# Fitting a minibinder to a Clostridium metallophosphoesterase

We started with a helical minibinder of 84 residues, modelled against a metallophosphoesterase family protein from Clostridium.

The target: MKLGIISDTHGVLRNEVIENLNGCDYIIHGGDVGGKEIIDNLRNIAGTIVVKGNNDKDPWGCTLPKSKKVNLDDFVVYVVHDKKDIEYEKLDDVNIVVYGHSHKYNEENYRGITFINPGSCGRRRFSLPLTMAIVKGDKDNISVEKIILE

The starting design: QGLEKLSDEQFKRYFYEAFPDYSEEIREQAFEFFFELAEAAKRGEEEEYLNKILRRADDEDMRRLIRKMVRKFRRKVREKLRQQ

The predicted pose of the binder on its target:
């Protein structure tokens, strides 16, 4: 299975992001989307899981769940915008946790769970790079690729 | 400007002292930029680096924020170095 992992688009969906998401089975968006149009465009590529970020305050954004746990055939994924809001009691069978908020790419393993902040692929903030992640494999063999955009 | 004279410890201390009224989110996003600016200053490239970051900013609001924070940080550093 191949997952596209992005976050913090803030209303900008760059062509390079779209190109890197082609061929993904699913797309995970960690929140701070910046409008429904972003998700509509992502869903033209693949099934898209999305959660509410702090800045998703428009009527559409307010319909988004704060966190989501999904069973995607080869992976169990938990998604939440802010790492501080993780519901640890829900992680028992989770393979991957996706979060965002900081705009800083991070990848770590804790108790056999892969935690990914893909960083921001949307608007440039100070000197922070634009990034995303691609996940391949299954629950027993997880491969994460960091992509630096530009 | 004085940024070229900062140790890593002085940089960290003066950075957080310069921006007490900014959110944790803004400070965390800006930290690396200011560290890179100070490193560029050590190479004599402070203005060149600042202008590069300003040119790549997506909108005028981000450019205004960067300029405002750079002015505040430069002032803080000058004040602190003068006290030594």
């Amino acid at each position: 299975m191949k997952l596209g992992i992005i976050s913090d688009t803030h209303g900008v969906l760059r062509n390079e992001v779209i190109e890197n998401l082609n061929g993904c089975d699913y797309i995970i968006h960690g929140g701070d989307v910046g409008g429904k149009e972003i998700i509509d465009n992502l869903r033209n590529i693949a099934g898209t899981i999305v959660v509410k970020g702090n800045n998703d305050k428009d009527p559409w954004g307010c319909t988004l769940p704060k966190s989501k746990k999904v069973n995607l055939d080869d992976f169990v994924v938990y998604v939440v915008h802010d790492k501080k809001d993780i519901e640890y009691e829900k992680l028992d069978d989770v393979n991957i946790v996706v979060y965002g908020h900081s705009h800083k790419y991070n990848e770590e393993n804790y108790r056999g769970i892969t935690f990914i902040n893909p960083g921001s692929c949307g608007r440039r903030r100070f000197s922070l790079p634009l990034t995303m992640a691609i996940v391949k494999g299954d629950k027993d063999n997880i491969s994460v690729e960091k992509i630096i955009l530009e | 400007q004085g940024l070229e004279k900062l140790s890593d410890e002085q940089f960290k201390r003066y950075f957080y002292e310069a921006f007490p009224d900014y959110s944790e989110e803004i400070r965390e996003q800006a930290f690396e930029f200011f560290f890179e600016l100070a490193e560029a200053a050590k190479r004599g490239e402070e203005e060149e680096y600042l202008n590069k970051i300003l040119r790549r900013a997506d909108d005028e609001d981000m450019r205004r924020l960067i300029r405002k924070m750079v002015r505040k940080f430069r002032r803080k550093v000058r004040e602190k170095l003068r006290q030594q």

The binder's second, third and fourth helices gathered around a target loop running from Arg123 to Leu128. The target's Phe126 lay among the binder's Gln29, Ala30, Phe33, Leu65, Ile66 and Met69, while the binder's Asp58 and Asp59 paired with target arginines nearby.

All structures here were computed, so every effect on binding is a prediction, not a measurement. Each mutant was built from, and compared with, the best design so far, which I'll call the working design. Swaps always refer to binder residues.

## 1. A30S

Ala30, on helix 2, rested against the target's Phe126. Once it became serine, the binder was predicted to grip more tightly, and this mutant became the working design. Ser30 touched the same ring and made no new contact, so the source of the gain was unclear.

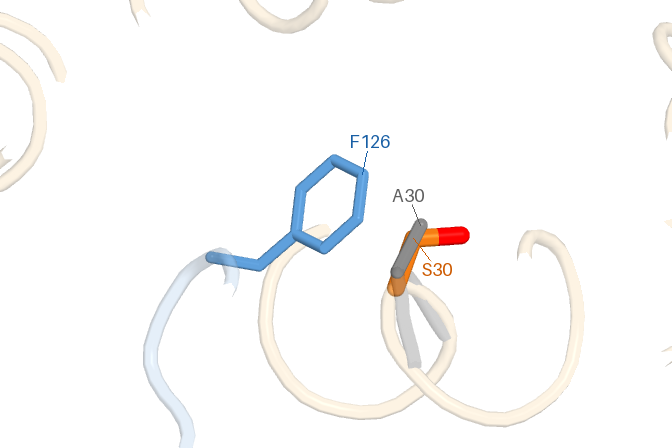
A30S beside the target's Phe126, with the old side chain in gray, the new one in orange and target residues in blue. Only one of the repeated predictions is pictured each time, with dashes for its possible hydrogen bonds; only those that persist from model to model count as bonds in the text.

## 2. L65Y/I66L

Leu65 and Ile66, neighbors on helix 4, both pressed on the target's Phe126. The mutant looked like a far worse binder in the model, which could not place it reliably. Tyrosine's bulk or leucine's different branching may have spoiled the pocket around the ring.

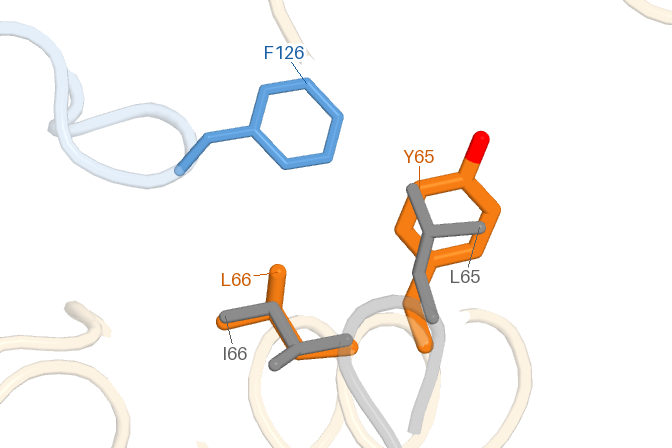
L65Y/I66L near the target's Phe126.

## 3. Q29I

Gln29, on helix 2, hydrogen-bonded to the target's Arg125 and lay against Phe126 and Leu128. The predicted consequence for complex formation was a loss. Isoleucine touched all three but could not make the hydrogen bond, and the binder's Glu28 lost its bond to the target's Lys104. New contacts elsewhere, including a salt bridge from the binder's Glu25 to Arg125, apparently did not compensate.

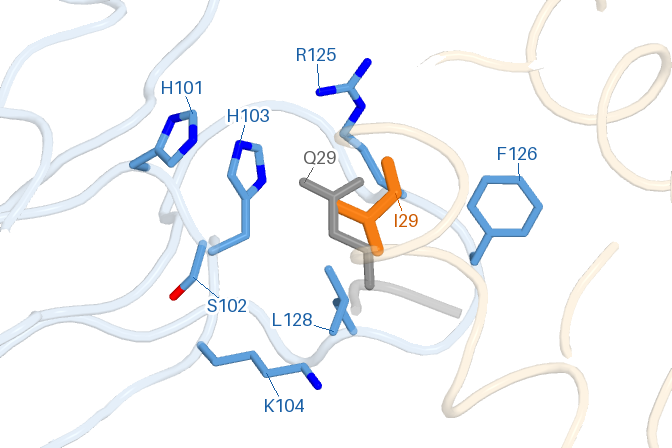
Q29I among the target's His103, Arg125, Phe126 and Leu128.

## 4. E28K/R56H

Glu28, on helix 2, made a backbone hydrogen bond with the target's Lys104, while Arg56, on helix 3, sat near the like-charged target Arg124. The computed binding outlook was strongly negative, with no dependable placement. Lysine may have been repelled by Lys104, though histidine could also have been responsible.

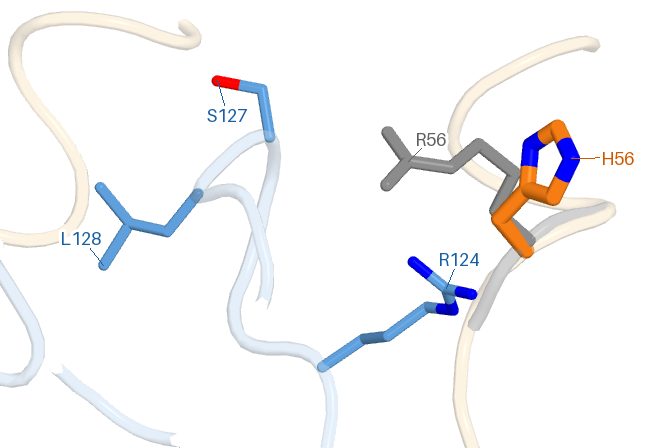
R56H, overlaid on the earlier design's pose, near the target's Arg124, Ser127 and Leu128.

## 5. L65V

Here Leu65, part of the lining around the target's Phe126, changed alone. With valine, the binder likely ranked far below the working design, and its position became uncertain. Valine is shorter and less comfortable in a helix. Together with mutant 2, this suggested a site that needed leucine's particular shape.

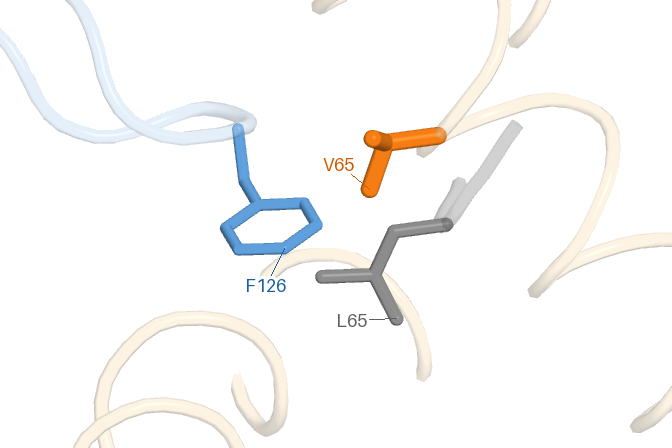
L65V beside the target's Phe126.

## 6. D58Q

Asp58, in the loop after helix 3, formed a salt bridge with the target's Arg14, leaned on Arg124 and hydrogen-bonded to its backbone. With glutamine, predicted affinity fell sharply, and no convincing complex emerged. Removing a negative charge beside two arginines was the likely cause.

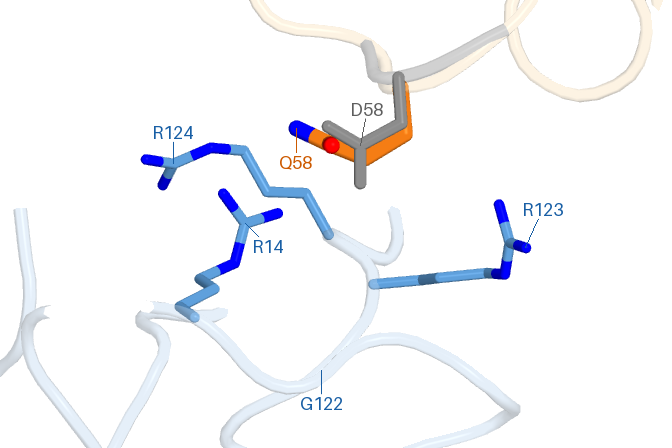
D58Q, overlaid on the earlier design's pose, near the target's Arg14, Arg123 and Arg124.

## 7. I26L/Q29Y/E32Y

All three swaps lay on helix 2. Ile26 grazed the target's Arg125 and Phe126, Gln29 hydrogen-bonded to Arg125, and Glu32 only brushed Ser127. Once they were made, the modelled grip was looser.

Leu26 settled against Phe126, Tyr29 hydrogen-bonded to the target's His103, and Tyr32 stayed peripheral. However, the bond to Arg125 disappeared, as did the binder's Met62 contact with that arginine. Those losses may have outweighed the gains, but no single swap could be blamed.

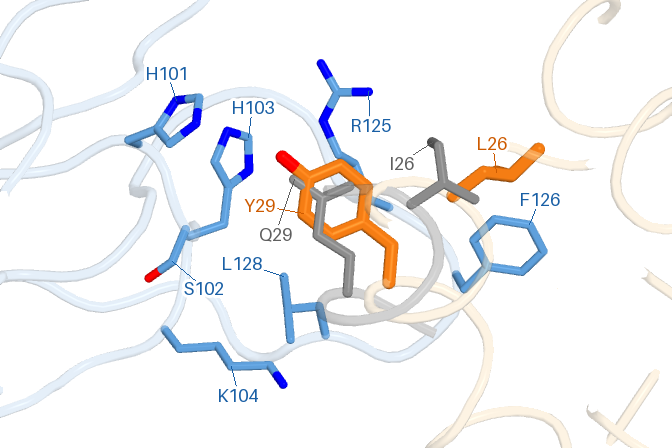
Q29Y and I26L near the target's His103, Arg125, Phe126 and Leu128.

## 8. E28D

This swap shortened Glu28, which bonded to the target's Lys104, while keeping its charge. The mutant looked like neither a better nor a worse binder in the model, and was set aside. Asp28 retained the backbone hydrogen bond, suggesting that side-chain length mattered little here.

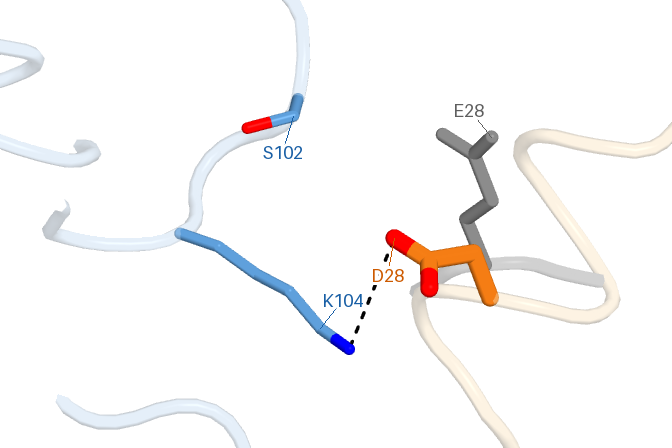
E28D beside the target's Ser102 and Lys104.

## 9. E32L/M62P

Glu32 lay at the fringe near the target's Ser127, and Met62, on helix 4, rested on Arg125. The predicted effect on complex formation was a large loss, leaving no trustworthy arrangement to inspect. Proline, which disrupts helical hydrogen bonding, was the stronger suspect, although it was not tested alone.

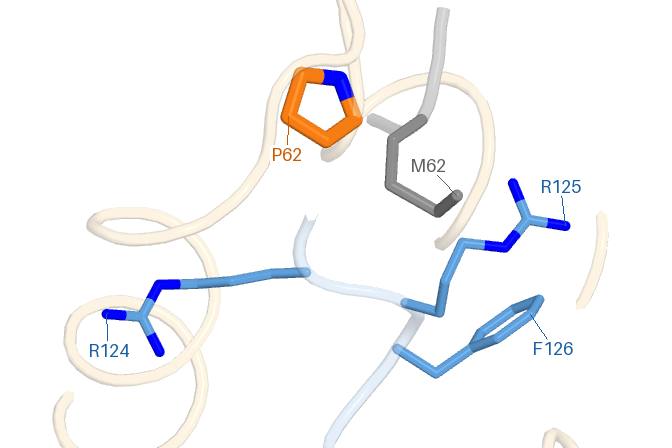
M62P, overlaid on the earlier design's pose, beside the target's Arg124, Arg125 and Phe126.

## 10. S30N/I66V

Ser30 and Ile66 touched the target's Phe126 from helices 2 and 4. The binding outlook was likely very negative, and the model did not settle on a placement. A larger polar group at 30 could have crowded the ring, or a smaller side chain at 66 could have left a gap.

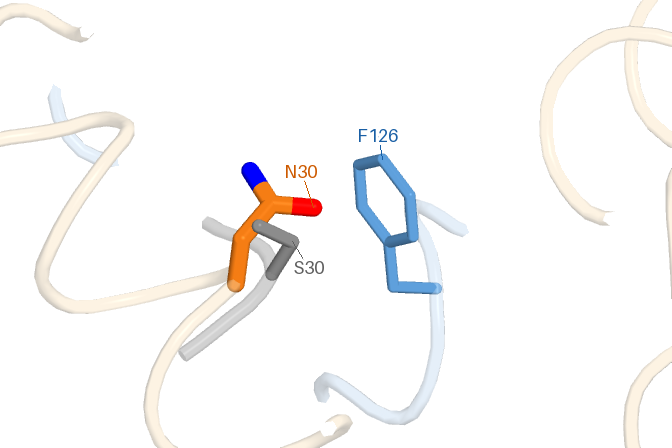
S30N, overlaid on the earlier design's pose, next to the target's Phe126.

## 11. Y49R

Tyr49, on helix 3, made only glancing contact with the target's Ser127. With arginine there, the binder was predicted to rank below the working design. Arg49 was just as marginal, so the contacts did not explain the drop. Extra positive charge near an arginine-rich loop was one possibility.

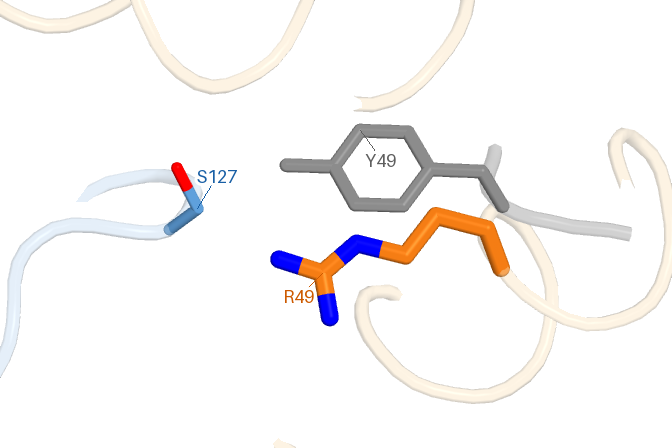
Y49R near the target's Ser127.

## 12. E28D/I66T

Glu28 bonded to the target's Lys104, and Ile66 lined the pocket for Phe126. This mutant's predicted affinity fell. Asp28 kept its bond, but Thr66 scarcely reached the ring. Because E28D alone had been neutral, the smaller, more polar threonine was the probable cause.

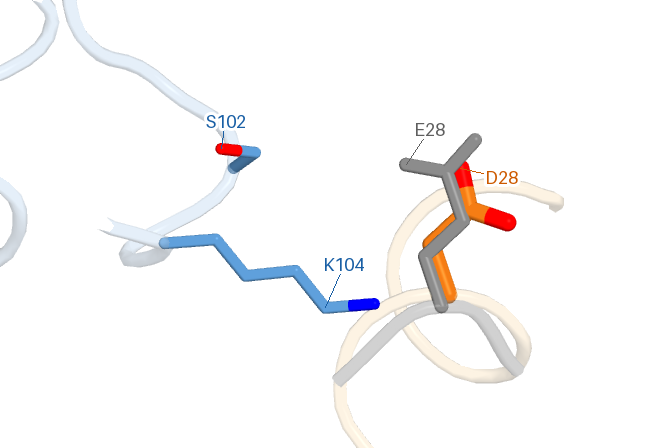
E28D with the target's Ser102 and Lys104.

## 13. Q29E/L65Y/M69Q

Gln29, Leu65 and helix 4's Met69 all contacted the target's Phe126, and Gln29 also bonded to Arg125. Once all three were swapped, the binder was expected to hold far more loosely, and its placement was doubtful. More polar surroundings probably suited the ring poorly. L65Y had also appeared in mutant 2, but was never isolated.

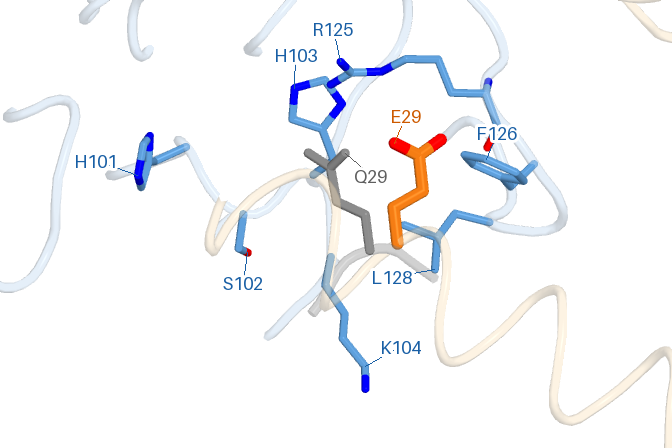
Q29E among the target's His103, Arg125, Phe126 and Leu128.

## 14. F33Y/M62W

Phe33, on helix 2, lay against the target's Phe126 and Ser127 and made a backbone hydrogen bond with the serine. Met62 rested on Arg125. The mutant looked like a much poorer binder computationally, with no reliable docking position. Both swaps added bulk, and either might have crowded the target loop.

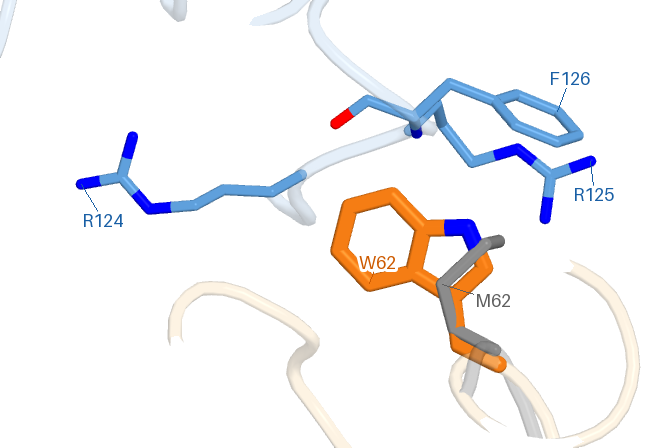
M62W, overlaid on the earlier design's pose, beside the target's Arg124, Arg125 and Phe126.

## 15. Q29L/R56Y

Gln29 hydrogen-bonded to the target's Arg125, and Arg56 faced the positive charge of Arg124. The predicted consequence for complex formation was a gain, and this became the working design.

Leu29 nestled against the target's His103, Phe126 and Leu128. Tyr56 lay against Arg124, Phe126 and Leu128, with backbone hydrogen bonds involving Arg124 and Leu128. The binder's Asp58 gained a salt bridge to Arg124, while Asp59 lost its bridge to Arg123, and Glu28 and Phe33 lost their hydrogen bonds. Trading repulsion for aromatic packing plausibly helped, but the pair shared the credit.

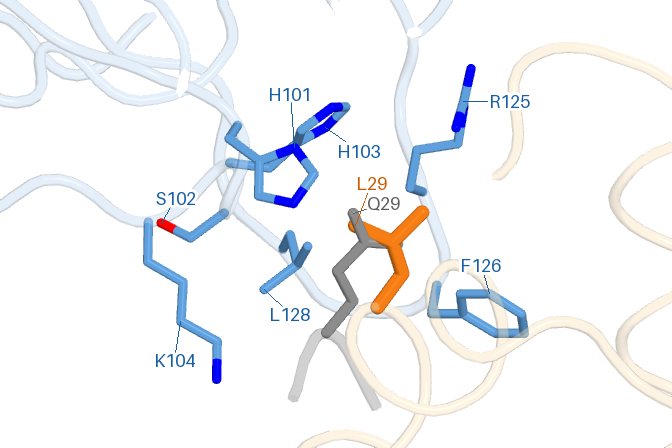
Q29L among the target's His103, Phe126 and Leu128.

## 16. E25D/A57Q/D58E

Glu25, on helix 2, sat near the like-charged target Asp32. In the binder's loop, Ala57 had no lasting target contact, while Asp58 bridged the target's Arg14 and Arg124. The computed binding outlook was positive, and all three swaps entered the working design.

Asp25 hydrogen-bonded to the target's His101, and Gln57 to the backbone of Phe126. Glu58 kept both salt bridges but lost the bond to Arg124's backbone. Elsewhere, the binder's Glu24 paired with the target's Lys84, and Met62 reached Phe126 as Tyr56 and Leu65 lost touch with it. New polar contacts with the charge preserved may explain the improvement, though no swap was isolated.

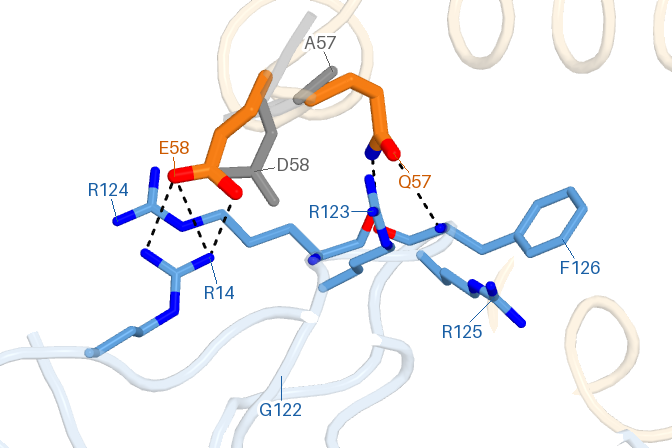
D58E and A57Q near the target's Arg14, Arg124 and Phe126.

## 17. Y56N

Tyr56 lay against the target's Arg124 and Leu128 and hydrogen-bonded with both. With asparagine, the binder likely ranked far below the working design. Asn56 only grazed Arg124, and the binder's Glu24 lost its salt bridge. This single swap suggested that tyrosine's reach and broad ring mattered greatly.

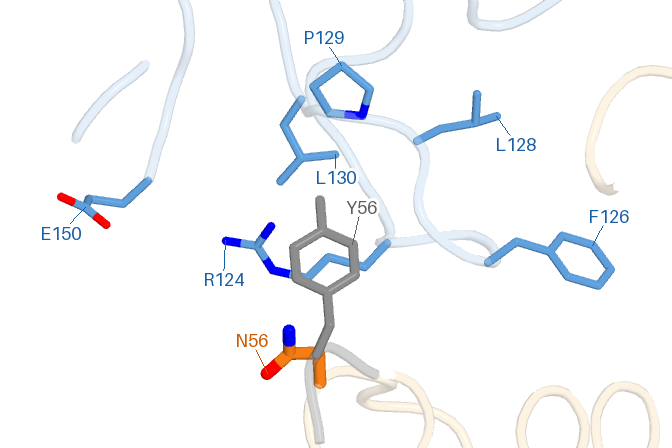
Y56N near the target's Arg124, Phe126 and Leu128.

## 18. P20S

Pro20, in the loop before helix 2, made no persistent contact with the target. Predicted affinity stayed level, and the swap was not kept. Ser20 made no steady contact either. The binder's Glu24 and Asp25 lost their links to the target's Lys84 and His101, suggesting that these contributed little.

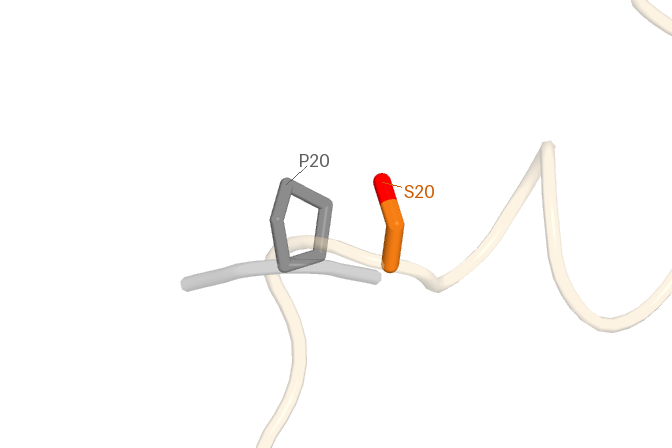
P20S, with no target residue close enough to be drawn.

## What this target wants

The best design was mutant 16, carrying E25D/Q29L/A30S/R56Y/A57Q/D58E. It was predicted to bind far better than the start, with a confidently modelled interface.

Its sequence: QGLEKLSDEQFKRYFYEAFPDYSEDIRELSFEFFFELAEAAKRGEEEEYLNKILRYQEDEDMRRLIRKMVRKFRRKVREKLRQQ

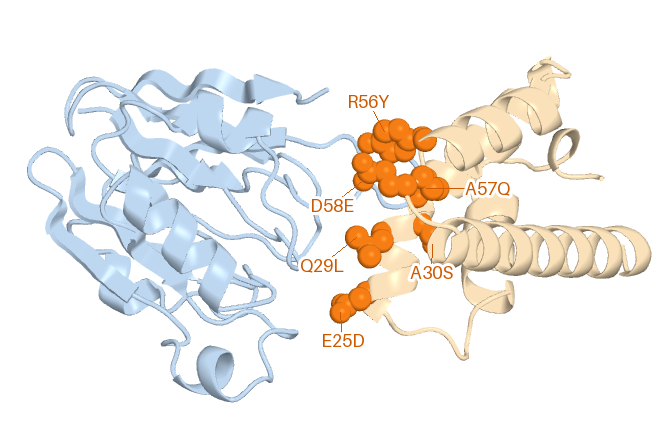
The final complex, with the target in pale blue, the binder in pale orange and side chains differing from the start as orange spheres.

The predictions favored a snug, mostly nonpolar pocket for the target's Phe126, built from the binder's Leu29, Phe33, Ile53, Met62, Ile66 and Met69, with a small serine at 30. Leu65 seemed worth keeping, although its direct contact had faded.

Around that pocket, they favored tyrosine at binder position 56 against the target's Arg124 and Leu128, and an acid at 58 facing Arg14 and Arg124. The binder's Gln57 and Glu36 supplied hydrogen bonds to Phe126's backbone and Ser127, although their value was never tested separately.

They disfavored isoleucine at 29, arginine at 49, asparagine at 56, losing the charge at 58, and shrinking 65 or 66. Mutants that put bulkier residues or proline around the pocket also fared poorly, though always with several swaps at once.